A protein surface rich in lysine and arginine poses an awkward chemical problem. Its charges are flexible and comfortable in water, so a binder has to repay the cost of displacing that water while also fitting the nonpolar patches between them. The target here, the protein component of ribonuclease P from Alphaproteobacteria, offered such a surface to a 70-residue minibinder.

Target sequence: MIISGSDLPIIGKLRNHTEFVNVSKYGNKAIADGIILRVAKRQTYEQNVPKNEKIRLGHIVTKKIGKAVIRNKIKRKLRVAGRIILANYAKPGYDYVLISRKKIVDYPLDKINSELLILLKNTNTLKKQKIIH

Starting binder: HMTLRELFEAGKRNIYDSKAANMYIDALIDRLDTAKTQDEEILALYYLWRLQNMLEEAAEEAGESGGESQ

All structures and binding effects were computed rather than measured, and they could be mistaken. In the starting model, the binder's helix 2 lay along the target's T62–K64 loop, while helix 3 ran past the target's F20 and I60 toward K75 and R79. Each mutant was made from the best design so far and compared with it.

## Isoleucine 25

The predicted verdict on I25→L was unchanged binding. Isoleucine had only grazed the target's R71, whereas leucine rested against it. The closer contact brought no evident gain, and isoleucine stayed.

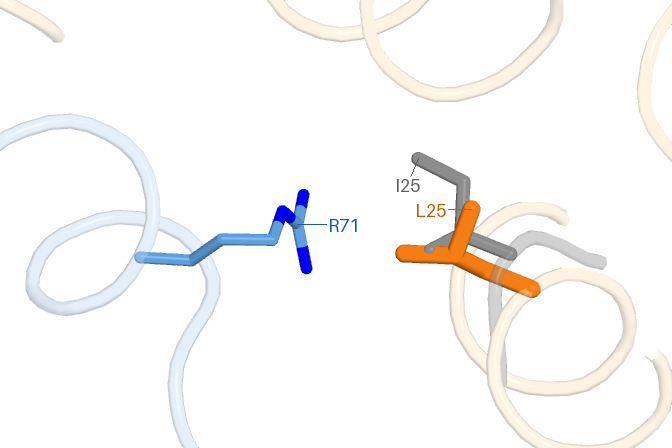
I25→L beside the target's R71, with the old side chain in gray, the new one in orange and target residues in blue. Dashes in these pictures mark polar contacts in a single prediction; the text counts only contacts that most of the models share.

## Glutamine 52

Engineered into the binder, Q52→M was predicted to loosen binding drastically. Glutamine had lain against the target's V61 and hydrogen-bonded to its backbone, and the mutant could not be placed reliably. Methionine has similar reach but no amide, which suggested that this spot needed a polar partner.

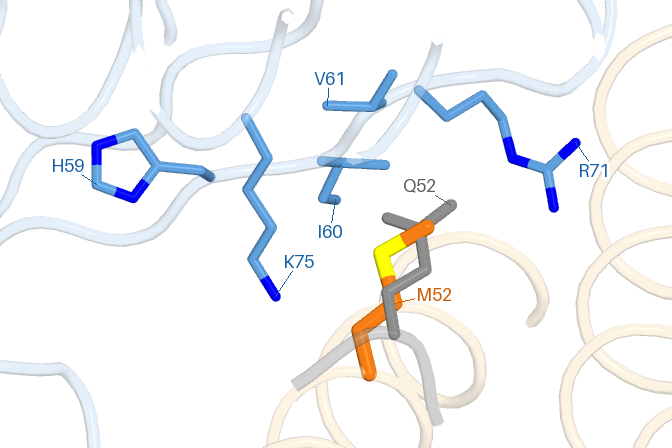
Q52→M near the target's I60, V61 and K75.

## Aspartate 30

The D30→S variant showed about the same computed binding. A salt bridge to the target's K64 became a hydrogen bond, apparently an adequate substitute. Aspartate was retained.

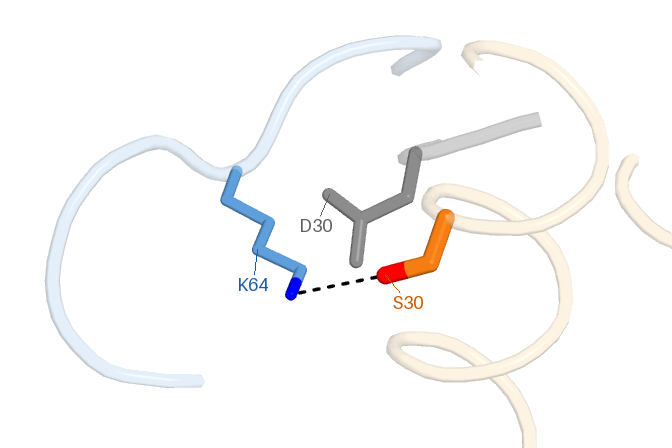
D30→S next to the target's K64.

## Leucine 45 and glycine 67

Following L45→M + G67→N, the complex showed improved predicted binding, and both replacements were carried forward. Leucine had touched the target's F20 and I60, while methionine reached F20 and I99. The binder's E60 also gained a salt bridge to the target's R79. Position 67, in a loop, made no lasting contact either way. A flexible methionine may have fitted the nonpolar patch better, but neither replacement was tested alone.

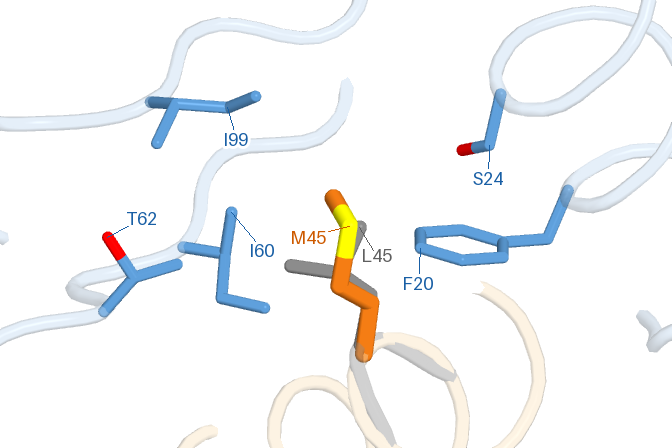
L45→M among the target's F20, I60 and I99.

## Aspartate 26 and glutamate 56

For D26→A + E56→Q, the computed verdict was reduced binding. The binder lost its salt bridges from D26 to the target's R71 and from E56 to R79, and the new side chains merely brushed the surface. Removing acids from such a basic site was the likely cost, though each one's share was unknown.

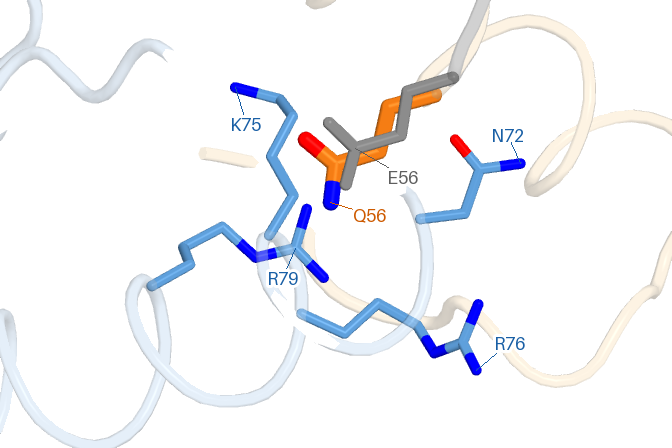
E56→Q facing the target's K75 and R79.

## Isoleucine 29 and leucine 32

Introducing I29→V + L32→F sharply loosened predicted binding. The binder's I29 had spanned the target's T62, K63 and K64, with L32 also against T62. No dependable arrangement emerged for the mutant, so contacts could not show whether shrinking one residue or enlarging the other was responsible.

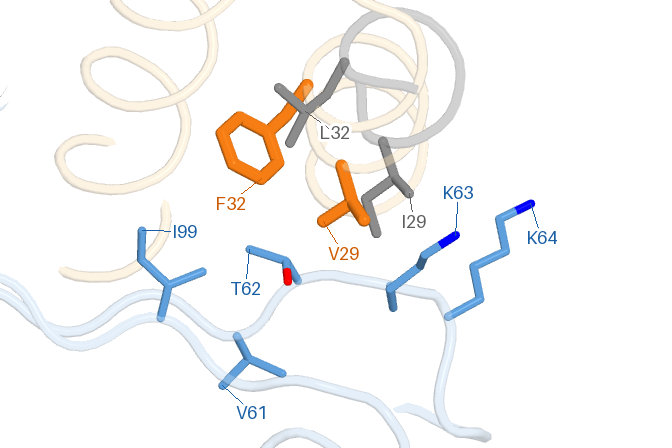
I29→V + L32→F along the target's T62, K63 and K64.

## Glutamine 38 and leucine 43

The Q38→R + L43→E variant showed improved binding in the model and became the best design so far. The old residues had only skimmed the target's K25 and H17, respectively. The new arginine hydrogen-bonded to the backbone of the target's S24, despite a nearby like charge, the target's own R38. Glutamate pressed against H17 and hydrogen-bonded to it, and the binder's I42 gained contact with the target's V21. Either new polar contact could have helped.

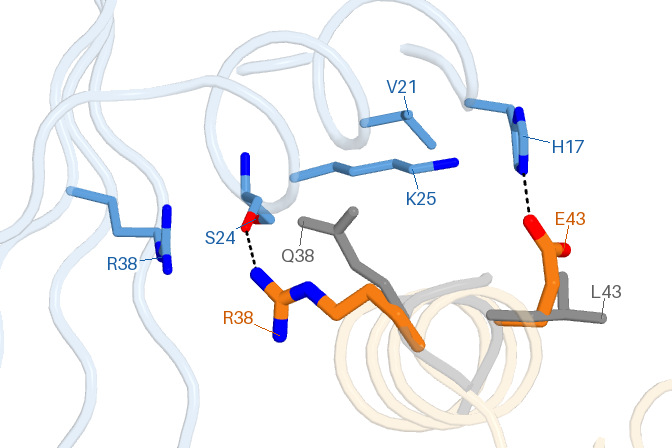
Q38→R + L43→E near the target's H17, S24, K25 and R38.

## Tryptophan 49

After W49→M, the complex was predicted to bind better, and methionine was kept. Tryptophan had touched the target's L14, F20 and I60; methionine gave up L14 and added G58. The binder's I42 now reached the target's F20, while its Y46 met N16 and hydrogen-bonded to the backbone of H17. Losing the rigid ring probably let helix 3 settle more snugly.

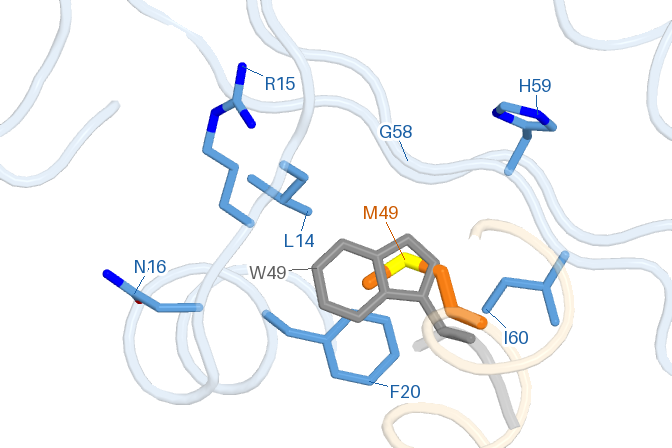
W49→M among the target's L14, F20, G58 and I60.

## Isoleucine 29

The modelled verdict on I29→S was essentially unchanged binding. Serine traded broad contact with the target's T62–K64 loop for a touch on K63 and a hydrogen bond to its backbone. The binder's D26 and D30 switched from K64 to K63, and its N22 lost a hydrogen bond to the target's R71. The rearranged contacts seemed to compensate, and isoleucine remained.

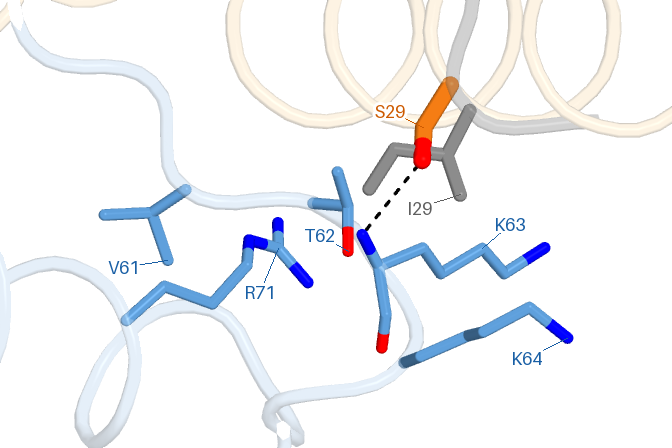
I29→S against the target's T62, K63 and K64.

## Leucine 48

Placed in the best design so far, L48→M greatly loosened predicted binding. Leucine had bridged the target's I60 and T62, but methionine reached only I60, and the binder's D26, I29 and D30 all lost the target's K64. Branched leucine may have braced this region, although similar losses at K64 had been tolerated with I29→S, so contacts did not fully explain the drop.

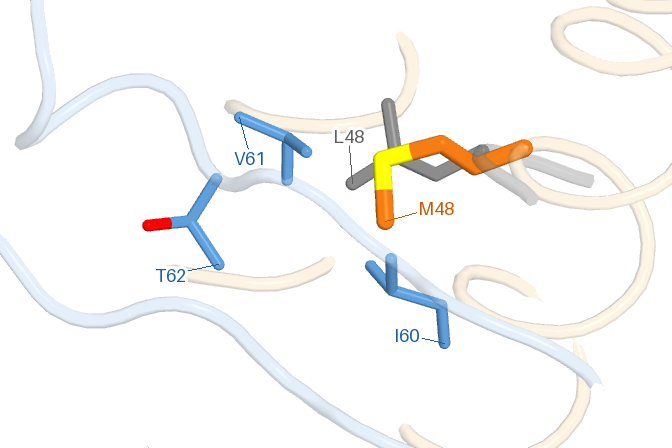
L48→M beside the target's I60 and T62.

## Tyrosine 46

The Y46→L variant showed reduced predicted binding. Leucine still touched the target's H17 and F20, but lost N16 and the hydrogen bond to the H17 backbone. The binder's E43 also let go of H17. Tyrosine's long ring and hydroxyl seemed to suit this partly polar spot better.

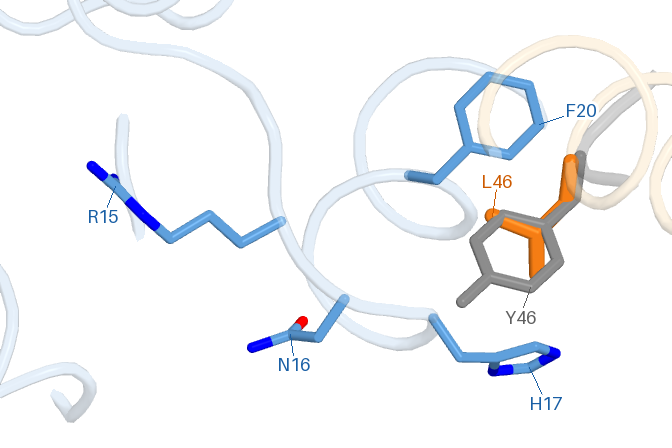
Y46→L near the target's N16, H17 and F20.

## Glutamate 43

Following E43→R, computed binding held about level. Arginine hardly reached the target's H17, where glutamate had made a hydrogen bond. Glutamate stayed, but that bond appeared dispensable.

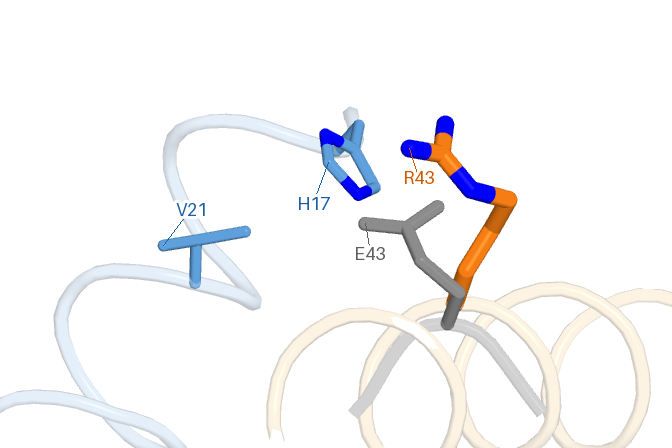
E43→R beside the target's H17 and V21.

## Aspartate 39 and methionine 45

The predicted verdict on D39→L + M45→E was severely reduced binding, with no trustworthy model of the complex. The binder's D39 had paired with the target's K25, and M45 had rested on F20. Breaking a salt bridge and putting a charge on a nonpolar patch were both plausible causes.

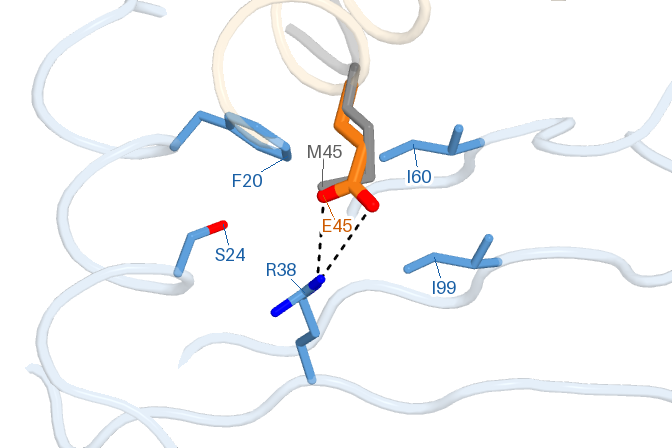
M45→E near the target's F20, I60 and I99.

## Leucine 32 and isoleucine 42

Built into the binder, L32→F + I42→M loosened predicted binding dramatically, leaving its position uncertain. L32 had contacted the target's T62, and I42 had nestled among F20, V21, S24 and K25. L32→F had now appeared in two badly affected mutants, hinting that its ring was too bulky, but it was never tested alone.

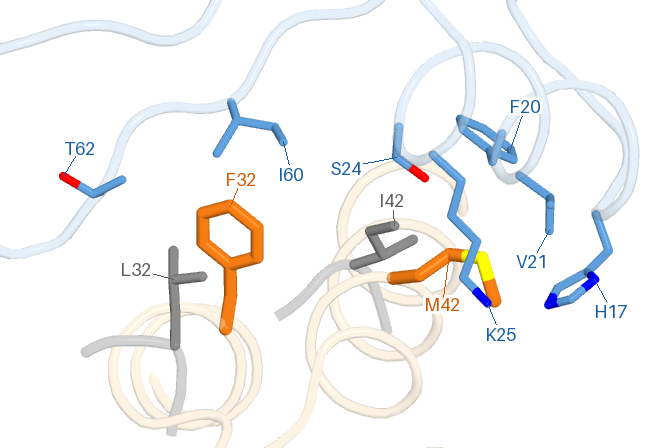
L32→F + I42→M near the target's T62, F20, V21, S24 and K25.

## Glutamate 57

The E57→A variant showed little change in modelled binding. Alanine gave up the salt bridge to the target's K13 and made no stable contact of its own. That pair was probably worth little, and the replacement was not adopted.

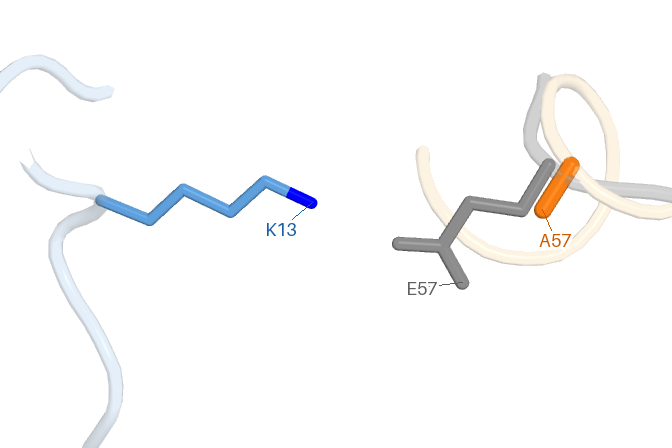
E57→A opposite the target's K13.

## Asparagine 22 and glutamine 52

With N22→F + Q52→Y, the complex showed heavily impaired predicted binding, and the binder sat differently. Asparagine had touched the target's A68 and hydrogen-bonded to R71; phenylalanine lay on K63 and R71. Tyrosine still hydrogen-bonded to the target's V61 backbone, but leaned on I60 instead of V61 and K75. One or both rings may have been too large for the original arrangement.

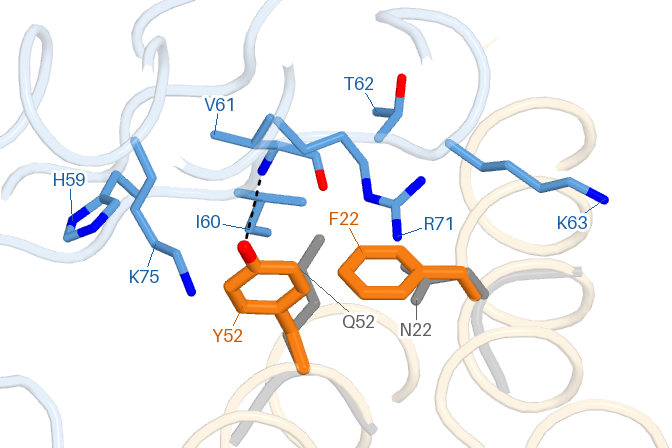
N22→F + Q52→Y near the target's I60, V61, K63 and R71, with the old binder laid onto the new pose.

## Asparagine 53

The computed verdict on N53→D was improved binding, and it was kept. A hydrogen bond to the target's K75 became a salt bridge, while the binder's E56 lost its own bridge to that lysine. The binder's E57 gained a bridge to the target's R15, and Y46 shifted its hydrogen bond from the backbone of H17 to that of R15. Adding charge with almost no change in shape likely suited this basic patch.

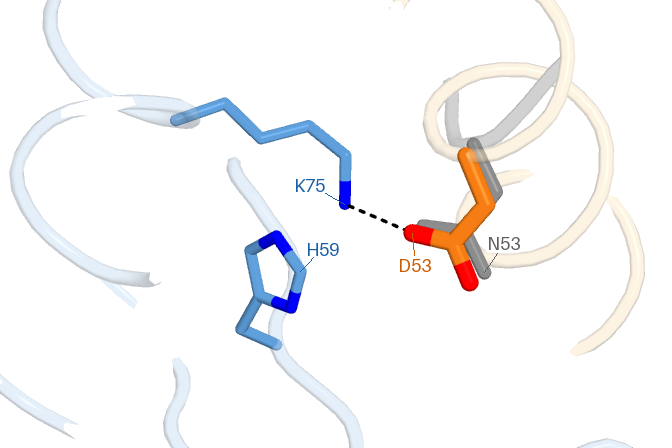
N53→D beside the target's H59 and K75.

## What the target favored

The best design overall carried Q38→R + L43→E + L45→M + W49→M + N53→D + G67→N. It had a confidently modelled interface and was predicted to bind far better than the start.

Final binder: HMTLRELFEAGKRNIYDSKAANMYIDALIDRLDTAKTRDEEIEAMYYLMRLQDMLEEAAEEAGESGNESQ

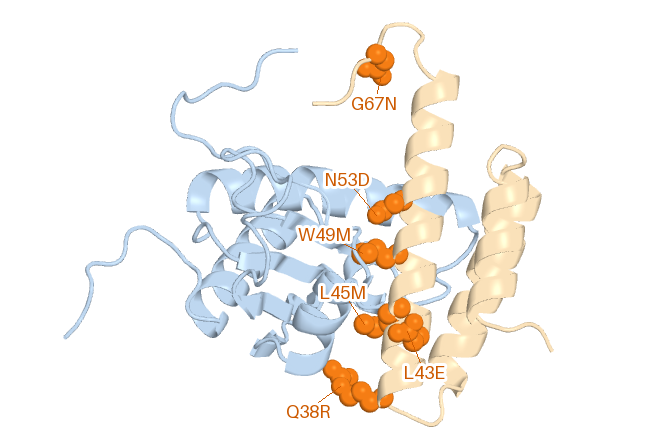
The final complex, with the target in pale blue, the binder in pale orange and side chains that differ from the start as orange spheres.

The predictions favored a closely fitted nonpolar center on helix 3, covering the target's F20 and I60: leucine at binder position 48, methionine rather than tryptophan at 49 and, on evidence from paired replacements, isoleucine at 42 and methionine at 45. Beside it, they favored Y46 and Q52, both hydrogen-bonded to target backbone.

Around that center they favored acids, most clearly the binder's D53 facing the target's K75, and probably D26, D39 and E56 facing R71, K25 and R79. Binder positions 25, 29, 30, 43 and 57 each tolerated a replacement. The changes to avoid were methionine at 48 or 52 and leucine at 46. Less certainly, since they were tested only in pairs, the predictions also disfavored a charge at 45 and aromatic rings at 22, 32 or 52.